# A nanobody at the strand and helices of a RelE/ParE toxin

The starting design is a nanobody that lays its CDR3 loop along a strand of its target, a type II toxin-antitoxin system RelE/ParE family toxin from Planctomycetota. CDR1, CDR2 and part of the framework rest against a neighboring helix. Every complex described here is a computed model, and every binding outcome is a prediction drawn from it.

Target sequence: MSLSVVVMPRAEADLREIANWWATNRSSEQAGRWLDGILEAIGSLSENPDRRPRAREDRRHRYELRELHFGLGSRATHRVIFTIRPEKVVVLTVRHLAQDDWDAV

Starting nanobody: QVKLEESGGGSVQAGGSLRLSCAASGHTSNTLPMGWFRQVPGKEREGVARINVGSGSTWYADSVRDRFTISQDNAKNTVYLQMNSLKLEDTAIYYCTLLKLSRGVYLEIKRVWGQGTQVTVSS

Predicted complex (target, then binder):
Amino acid sequence: MSLSVVVMPRAEADLREIANWWATNRSSEQAGRWLDGILEAIGSLSENPDRRPRAREDRRHRYELRELHFGLGSRATHRVIFTIRPEKVVVLTVRHLAQDDWDAV
Amino acid sequence: QVKLEESGGGSVQAGGSLRLSCAASGHTSNTLPMGWFRQVPGKEREGVARINVGSGSTWYADSVRDRFTISQDNAKNTVYLQMNSLKLEDTAIYYCTLLKLSRGVYLEIKRVWGQGTQVTVSS
């Protein structure tokens, strides 16, 4: 009874851009580790996605928005914004924690 | 279709060791790292370890770091979890898992699970 997880084009682009940032500004190894880790975290949304907290953007959208935090170390650096649909989780965007609210970008 | 076959579970006294194996078969292209989750009845599954088959890069949960080691045999599409210095709190069902990416209109991520193998640690 696990939900399918669908990644919207904007979120896929965000993932690619962030991974490229790691590869350019740190190392290809850290880029791979980051990408592996965040895709694993996104995959975990197939089960109990409603246990993730509401996103601060939730008040500005018709659909219920939730967020998942991820970072390579003990501190999160990014958040994944998603919504839950009847038989799937839809990942909408991935943002750095320091960025403005999703609608402002 | 990807299938995961686990082996190596069982009972052991605290401080002992076990080695789990997981073999992947079927269509494995577009797969992400393989790894292990564990579940205590009544709780959510939690990640234990994973390894990127291509790069060899590993990740471990803090609770198992330095006690568990994940490794791979590339020729056999098999990963291993060596569990040393086992504690009572390591008692759980251990599931092998991987993520499969597929693309239709959108990118889809699907998690594949093994059937699980029981690990029981007793004092």

Numbering is sequential along each chain and follows no antibody scheme. Binder residues L107 and I109 form backbone hydrogen bonds with target V7 and V5, respectively. Nearby, binder R103 forms a salt bridge with target E12, binder R111 forms another with target E40, and binder N52 hydrogen-bonds to target D36. Each trial is compared with the reference, the best design so far.

## 1. Y106M and R111Y

With Y106M and R111Y in CDR3, predicted binding is weaker. Methionine covers target V6, M8 and P9 as tyrosine did, while position 111 trades its salt bridge to target E40 for a hydrogen bond and contact with target G43. Either substitution could be responsible.

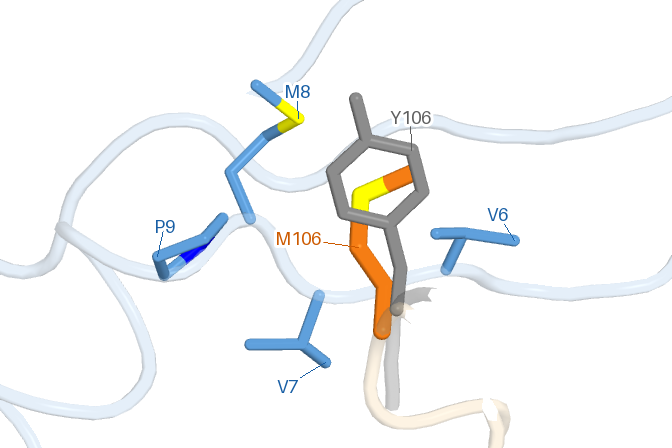
Y106M beside target V6, V7, M8 and P9, with the old side chain gray, the new one orange and target residues blue. Throughout, dashed lines are the polar contacts of just the one model drawn; some don't hold up in repeat predictions, and the text doesn't count them.

## 2. L107Q

The CDR3 substitution L107Q leaves predicted binding about the same. Glutamine keeps the backbone bond to target V7 and still lies against V7 and E12. This position apparently accepts a polar side chain whose methylene groups can supply the packing.

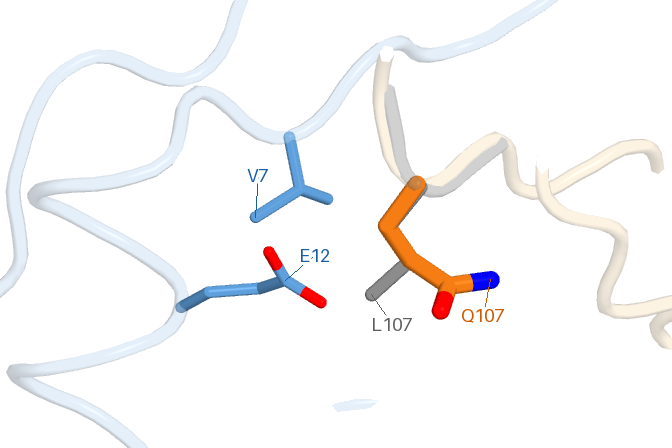
L107Q beside target V7 and E12.

## 3. V53T

The calculation is indifferent to V53T in CDR2. Neither valine nor the similarly shaped threonine makes lasting contact with the target, so the added hydroxyl has no evident partner there.

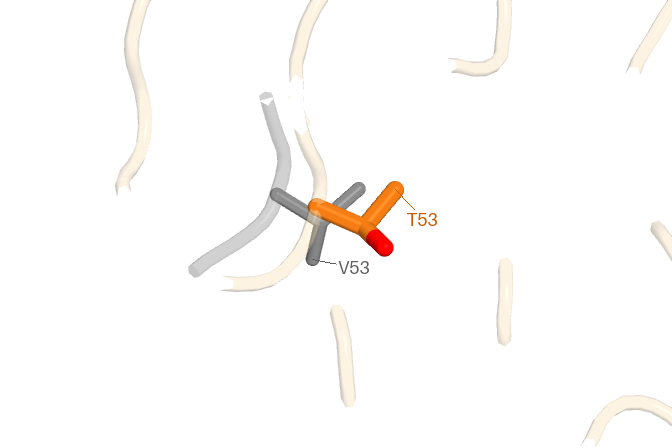
V53T, with no target residue near enough to draw.

## 4. I109Y

I109Y in CDR3 makes a far poorer predicted binder. Isoleucine bonds through its backbone to target V5 and rests on target V7; with tyrosine, the nanobody cannot be placed reliably. The large ring probably does not fit between the target's strand and helix.

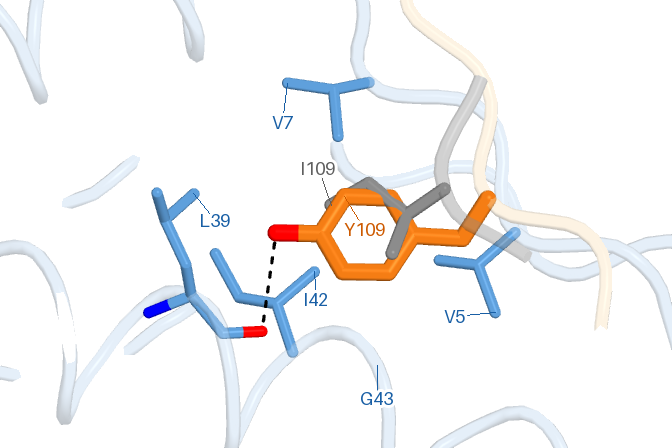
I109Y among target V5, V7, L39, I42 and G43.

## 5. R50N and I109Y

Combining R50N in CDR2 with I109Y is strongly disfavored by the calculation. In the reference, binder R50 lies against target E40, but this variant has no dependable docking arrangement. Tyrosine alone produces a similar result, so the effect of R50N is unknown.

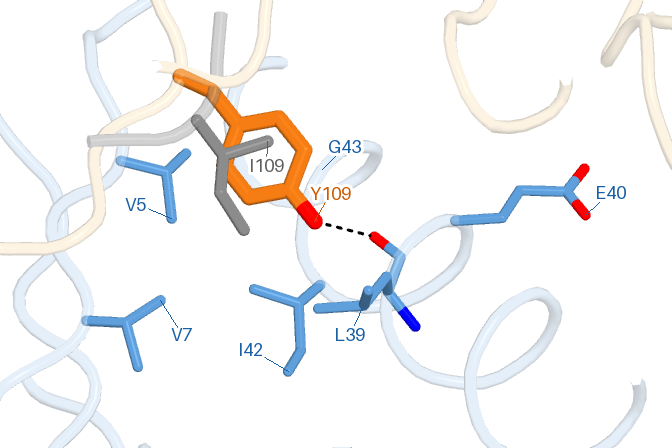
I109Y among target V5, V7, L39, E40, I42 and G43.

## 6. E108S

E108S in CDR3 is expected neither to help nor to hurt. Serine gives up glutamate's hydrogen bond to target S4 and only grazes target V5 and V6, suggesting that this bond contributes little.

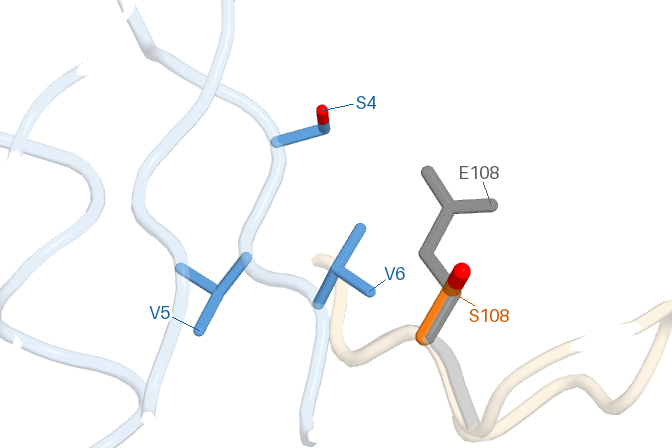
E108S beside target S4, V5 and V6.

## 7. N52D

N52D in CDR2 is expected to hurt binding. Asparagine sits against target D36 and hydrogen-bonds to it. Aspartate has nearly the same shape but lacks the amide donor and brings a negative charge close to D36, probably turning attraction into repulsion.

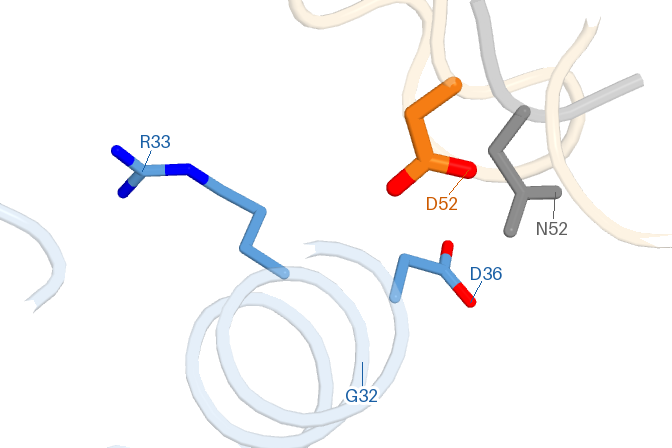
N52D beside target G32, R33 and D36.

## 8. S57P and L107I

With S57P in CDR2 and L107I in CDR3, the nanobody is less likely to bind, by the model. Isoleucine preserves leucine's contacts with target V7 and E12. Proline loses serine's faint touch on target R33, and binder P33 and N52 both let go of target D36. Proline may distort CDR2, although the trial does not isolate it.

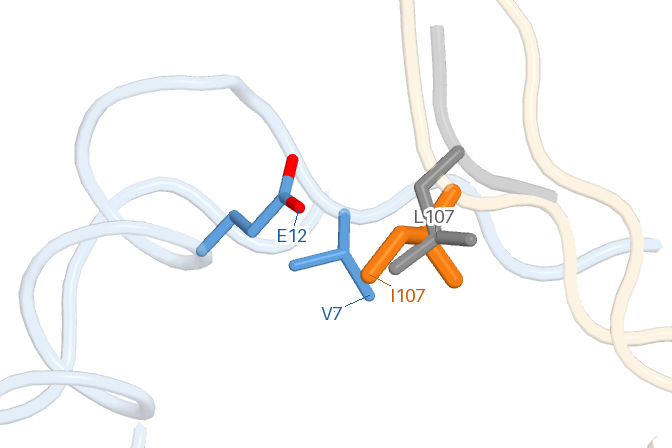
L107I beside target V7 and E12.

## 9. L99K and R103Y

Predicted binding is much weaker with L99K and R103Y in CDR3. Lysine puts a charge where leucine meets target G43, and tyrosine cannot reproduce arginine's salt bridge to target E12. Both are plausible costs, but the modeled complex is too uncertain to distinguish them.

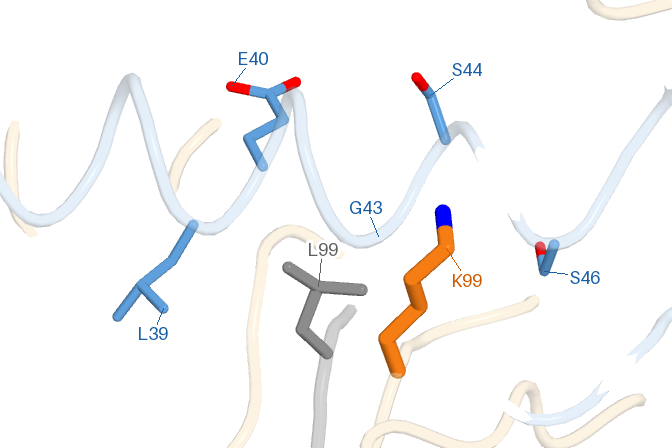
L99K near target L39, E40, G43, S44 and S46.

## 10. Y106F

Y106F in CDR3 gives an equally good predicted binder, or nearly so. Phenylalanine covers the same patch of target V6, M8 and P9. The hydroxyl appears dispensable against this nonpolar surface.

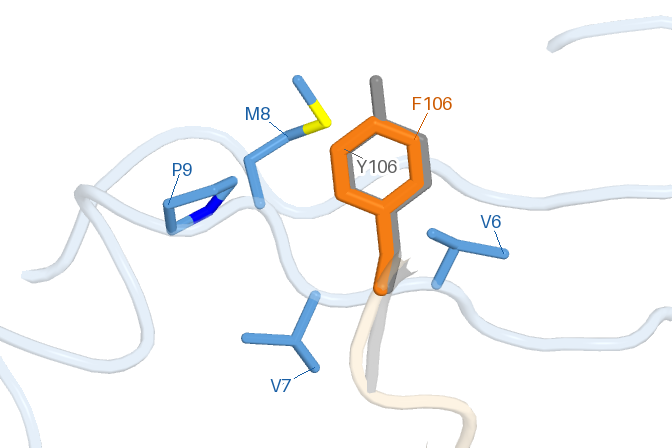
Y106F beside target V6, V7, M8 and P9.

## 11. E108H and R111K

The CDR3 pair E108H and R111K makes little difference to predicted binding. Histidine rests on target V6 in place of the bond to target S4. Lysine retains the salt bridge to target E40 and adds contact with target G43 and a hydrogen bond to S44. These new contacts bring no net advantage.

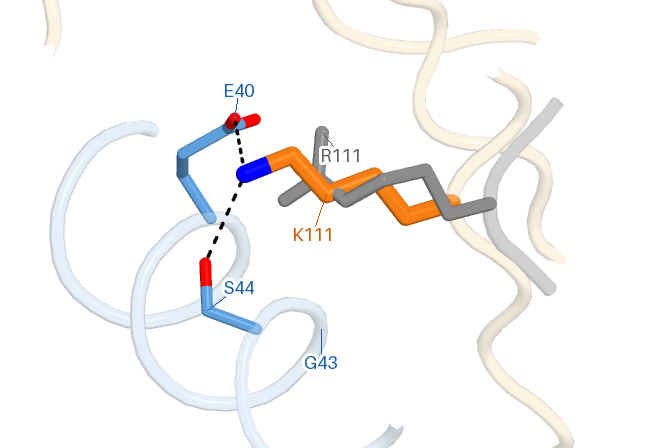
R111K beside target E40, G43 and S44.

## 12. E108G and R111T

At the same positions, E108G and R111T are expected to hurt greatly. The side chains that engage target S4 and E40 are gone, and no trustworthy placement emerges. Glycine may loosen the paired strand, or threonine may be too short to reach the helix; their effects cannot be separated.

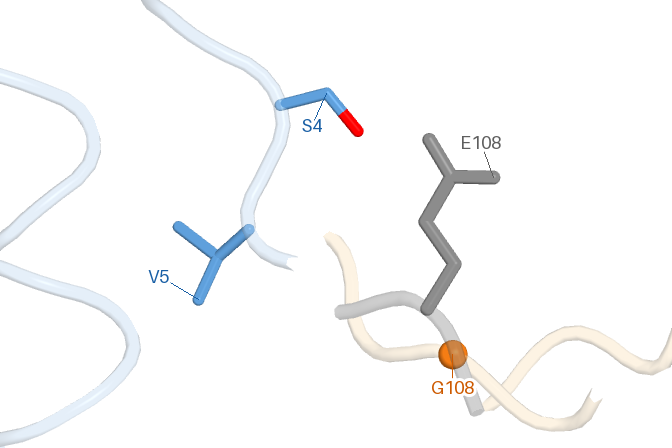
E108G near target S4 and V5, with the variant laid onto the reference's pose.

## 13. S57A and L107N

S57A in CDR2 with L107N in CDR3 makes binding far less likely, by the model. Alanine loses the light contact with target R33. Asparagine keeps the backbone bond to target V7 but no longer packs against it, and hydrogen-bonds to target E12, which loses its salt bridge with binder R103. Since glutamine is tolerated, asparagine's shorter reach is a likelier problem than its polarity, though S57A may contribute.

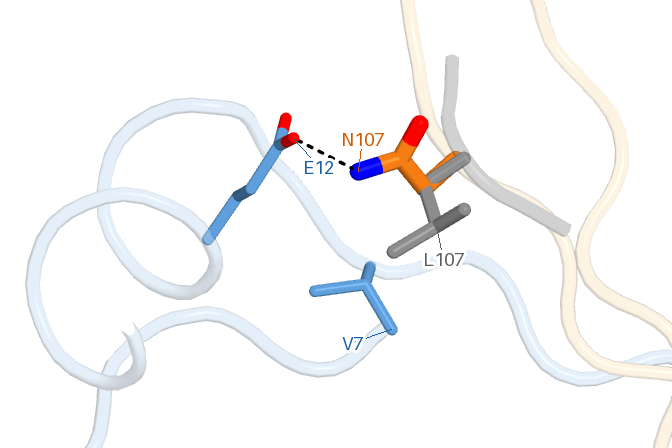
L107N beside target V7 and E12.

## 14. S57N

Predicted binding is stronger with S57N in CDR2. Where serine only brushes target R33, asparagine settles against it, and the backbone of binder T58 gains a hydrogen bond to the same arginine. This closer fit to the helix plausibly explains the gain. S57N is carried forward into the new reference.

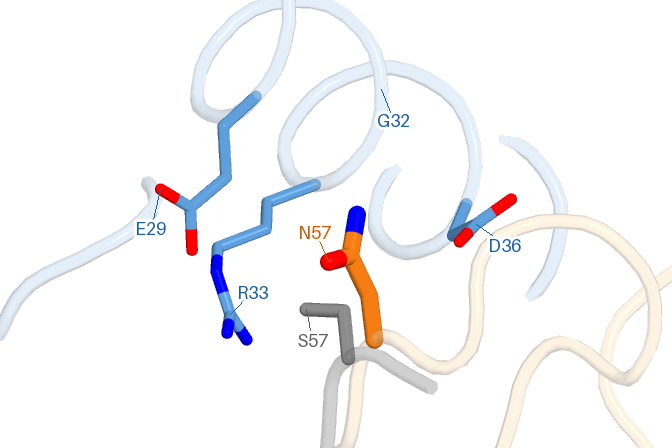
S57N near target E29, G32, R33 and D36.

## 15. L32Y and P33S

The calculation favors L32Y and P33S, neighbors in CDR1. Tyrosine keeps leucine's contact with target L39 while also lying against target D36 and hydrogen-bonding to it, chemistry that suits a partly nonpolar, partly acidic surface. Serine gives up proline's contact with D36 and only skims target E40.

Elsewhere, binder I109 gains contact with target I42, while binder N57 and L99 lose their packing on target R33 and G43. Tyrosine offers an appealing explanation, but the credit belongs to the pair. Both join S57N in the reference.

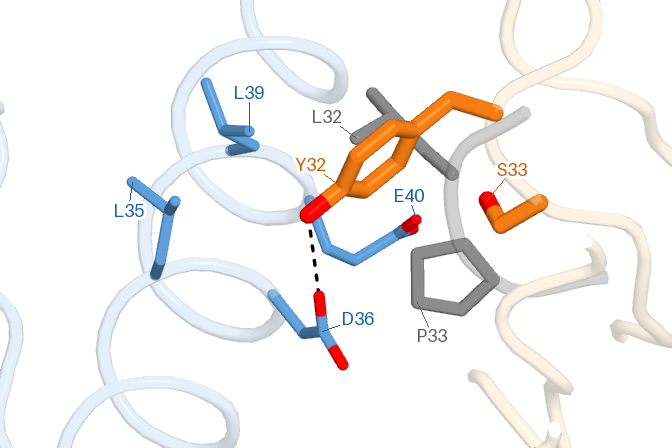
L32Y and P33S beside target L35, D36, L39 and E40.

## 16. L101Y and E108D

Adding L101Y and E108D in CDR3 yields a poorer predicted binder. Tyrosine loses leucine's marginal contact with target L39, and the shorter aspartate no longer rests on target S4. Binder I109 also parts from target I42. Given the earlier tolerance at position 108, the tyrosine may be disturbing the loop, but this is uncertain.

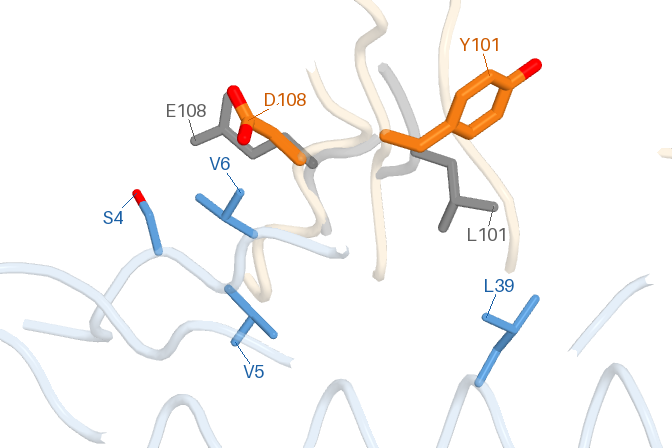
E108D and L101Y near target S4, V5, V6 and L39.

## 17. L101F and I109V

L101F and I109V in CDR3 weaken predicted binding. Phenylalanine makes fuller contact with target L39. Valine keeps the backbone bond to target V5 but, one carbon smaller than isoleucine, loses the packing on target V7 and I42. Underfilling this site is a reasonable explanation, although the ring at 101 may also carry a cost.

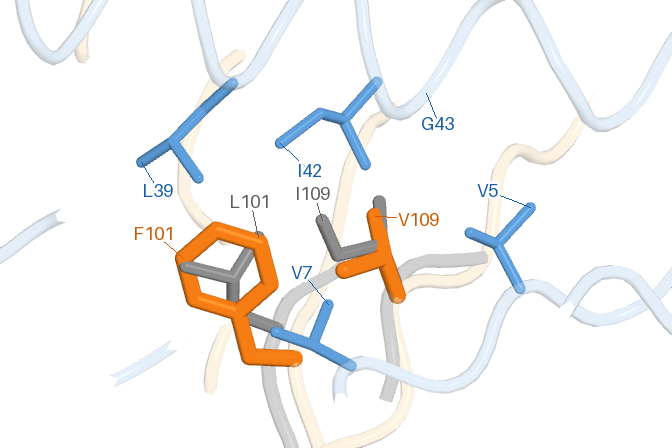
I109V and L101F among target V5, V7, L39, I42 and G43.

## 18. Y32Q and R111L

Predicted binding holds roughly steady with Y32Q in CDR1 and R111L in CDR3. Glutamine preserves the hydrogen bond to target D36 without the ring's packing. Leucine exchanges the salt bridge for contact along target E40, G43 and S44, while binder R45 gains a salt bridge to target E47. The charge at 111 thus appears replaceable, at least in this combination.

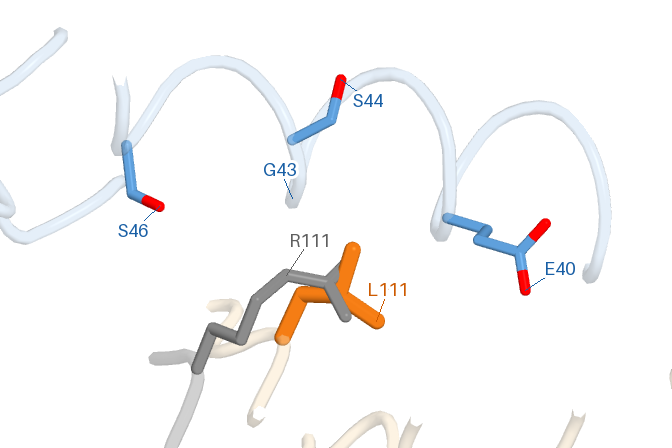
R111L beside target E40, G43, S44 and S46.

## 19. E108M

With E108M in CDR3, the nanobody is about as likely to bind as the reference, by the model. Methionine leans on target V6 where glutamate leans on target S4, another sign that this position needs no particular partner.

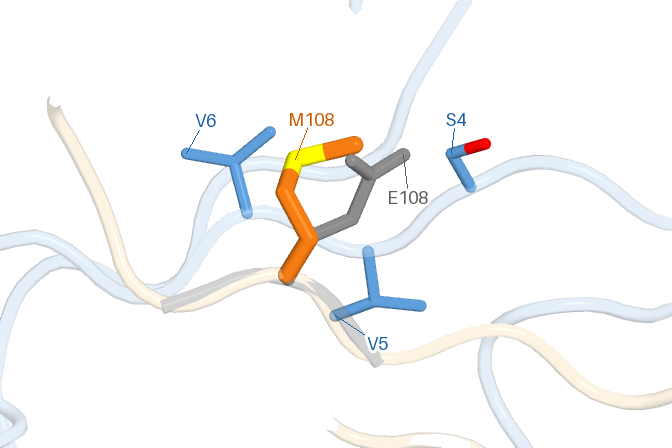
E108M beside target S4, V5 and V6.

## The final design and what the target asks of a binder

The best design is the reference from trial 15, carrying L32Y, P33S and S57N. It is a far better predicted binder than the start, and its interface is modeled with confidence.

Final nanobody: QVKLEESGGGSVQAGGSLRLSCAASGHTSNTYSMGWFRQVPGKEREGVARINVGSGNTWYADSVRDRFTISQDNAKNTVYLQMNSLKLEDTAIYYCTLLKLSRGVYLEIKRVWGQGTQVTVSS

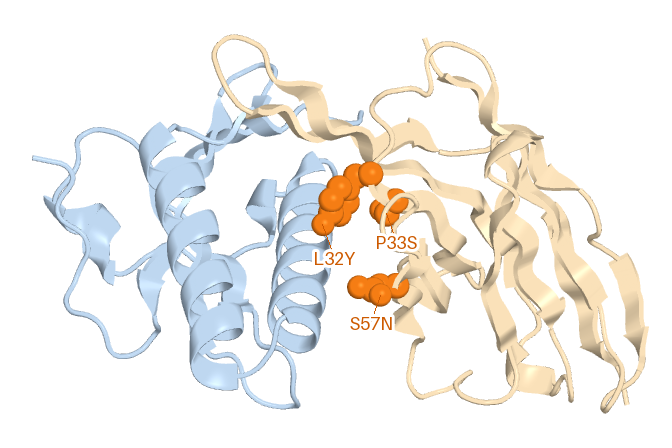
The whole final complex, with the target pale blue, the binder pale orange and the side chains that differ from the start as orange spheres.

The predictions favor a CDR3 that pairs its backbone with target V5 and V7 and fits closely around them. Isoleucine suits binder position 109: tyrosine is strongly disfavored, and valine loses packing in a disfavored pair. Leucine or glutamine serves at 107, and tyrosine or phenylalanine at 106 covers target V6, M8 and P9. Binder position 108 accepts varied side chains, although the pairs containing glycine or aspartate fare worse.

Along the helix, the calculation favors neutral hydrogen-bond donors facing target D36, as binder N52 and Y32 provide, and asparagine at binder position 57 near target R33. A negative charge at 52 is best avoided. The final design retains salt bridges from binder R103 to target E12 and binder R111 to target E40, though lysine or leucine at 111 is tolerated in the combinations tried.

Other cautions rest only on paired substitutions. The predictions disfavor designs with proline or alanine at binder position 57, lysine at 99, an aromatic ring at 101, tyrosine at 103, methionine at 106, asparagine or isoleucine at 107, and threonine or tyrosine at 111, without establishing the cost of any one alone.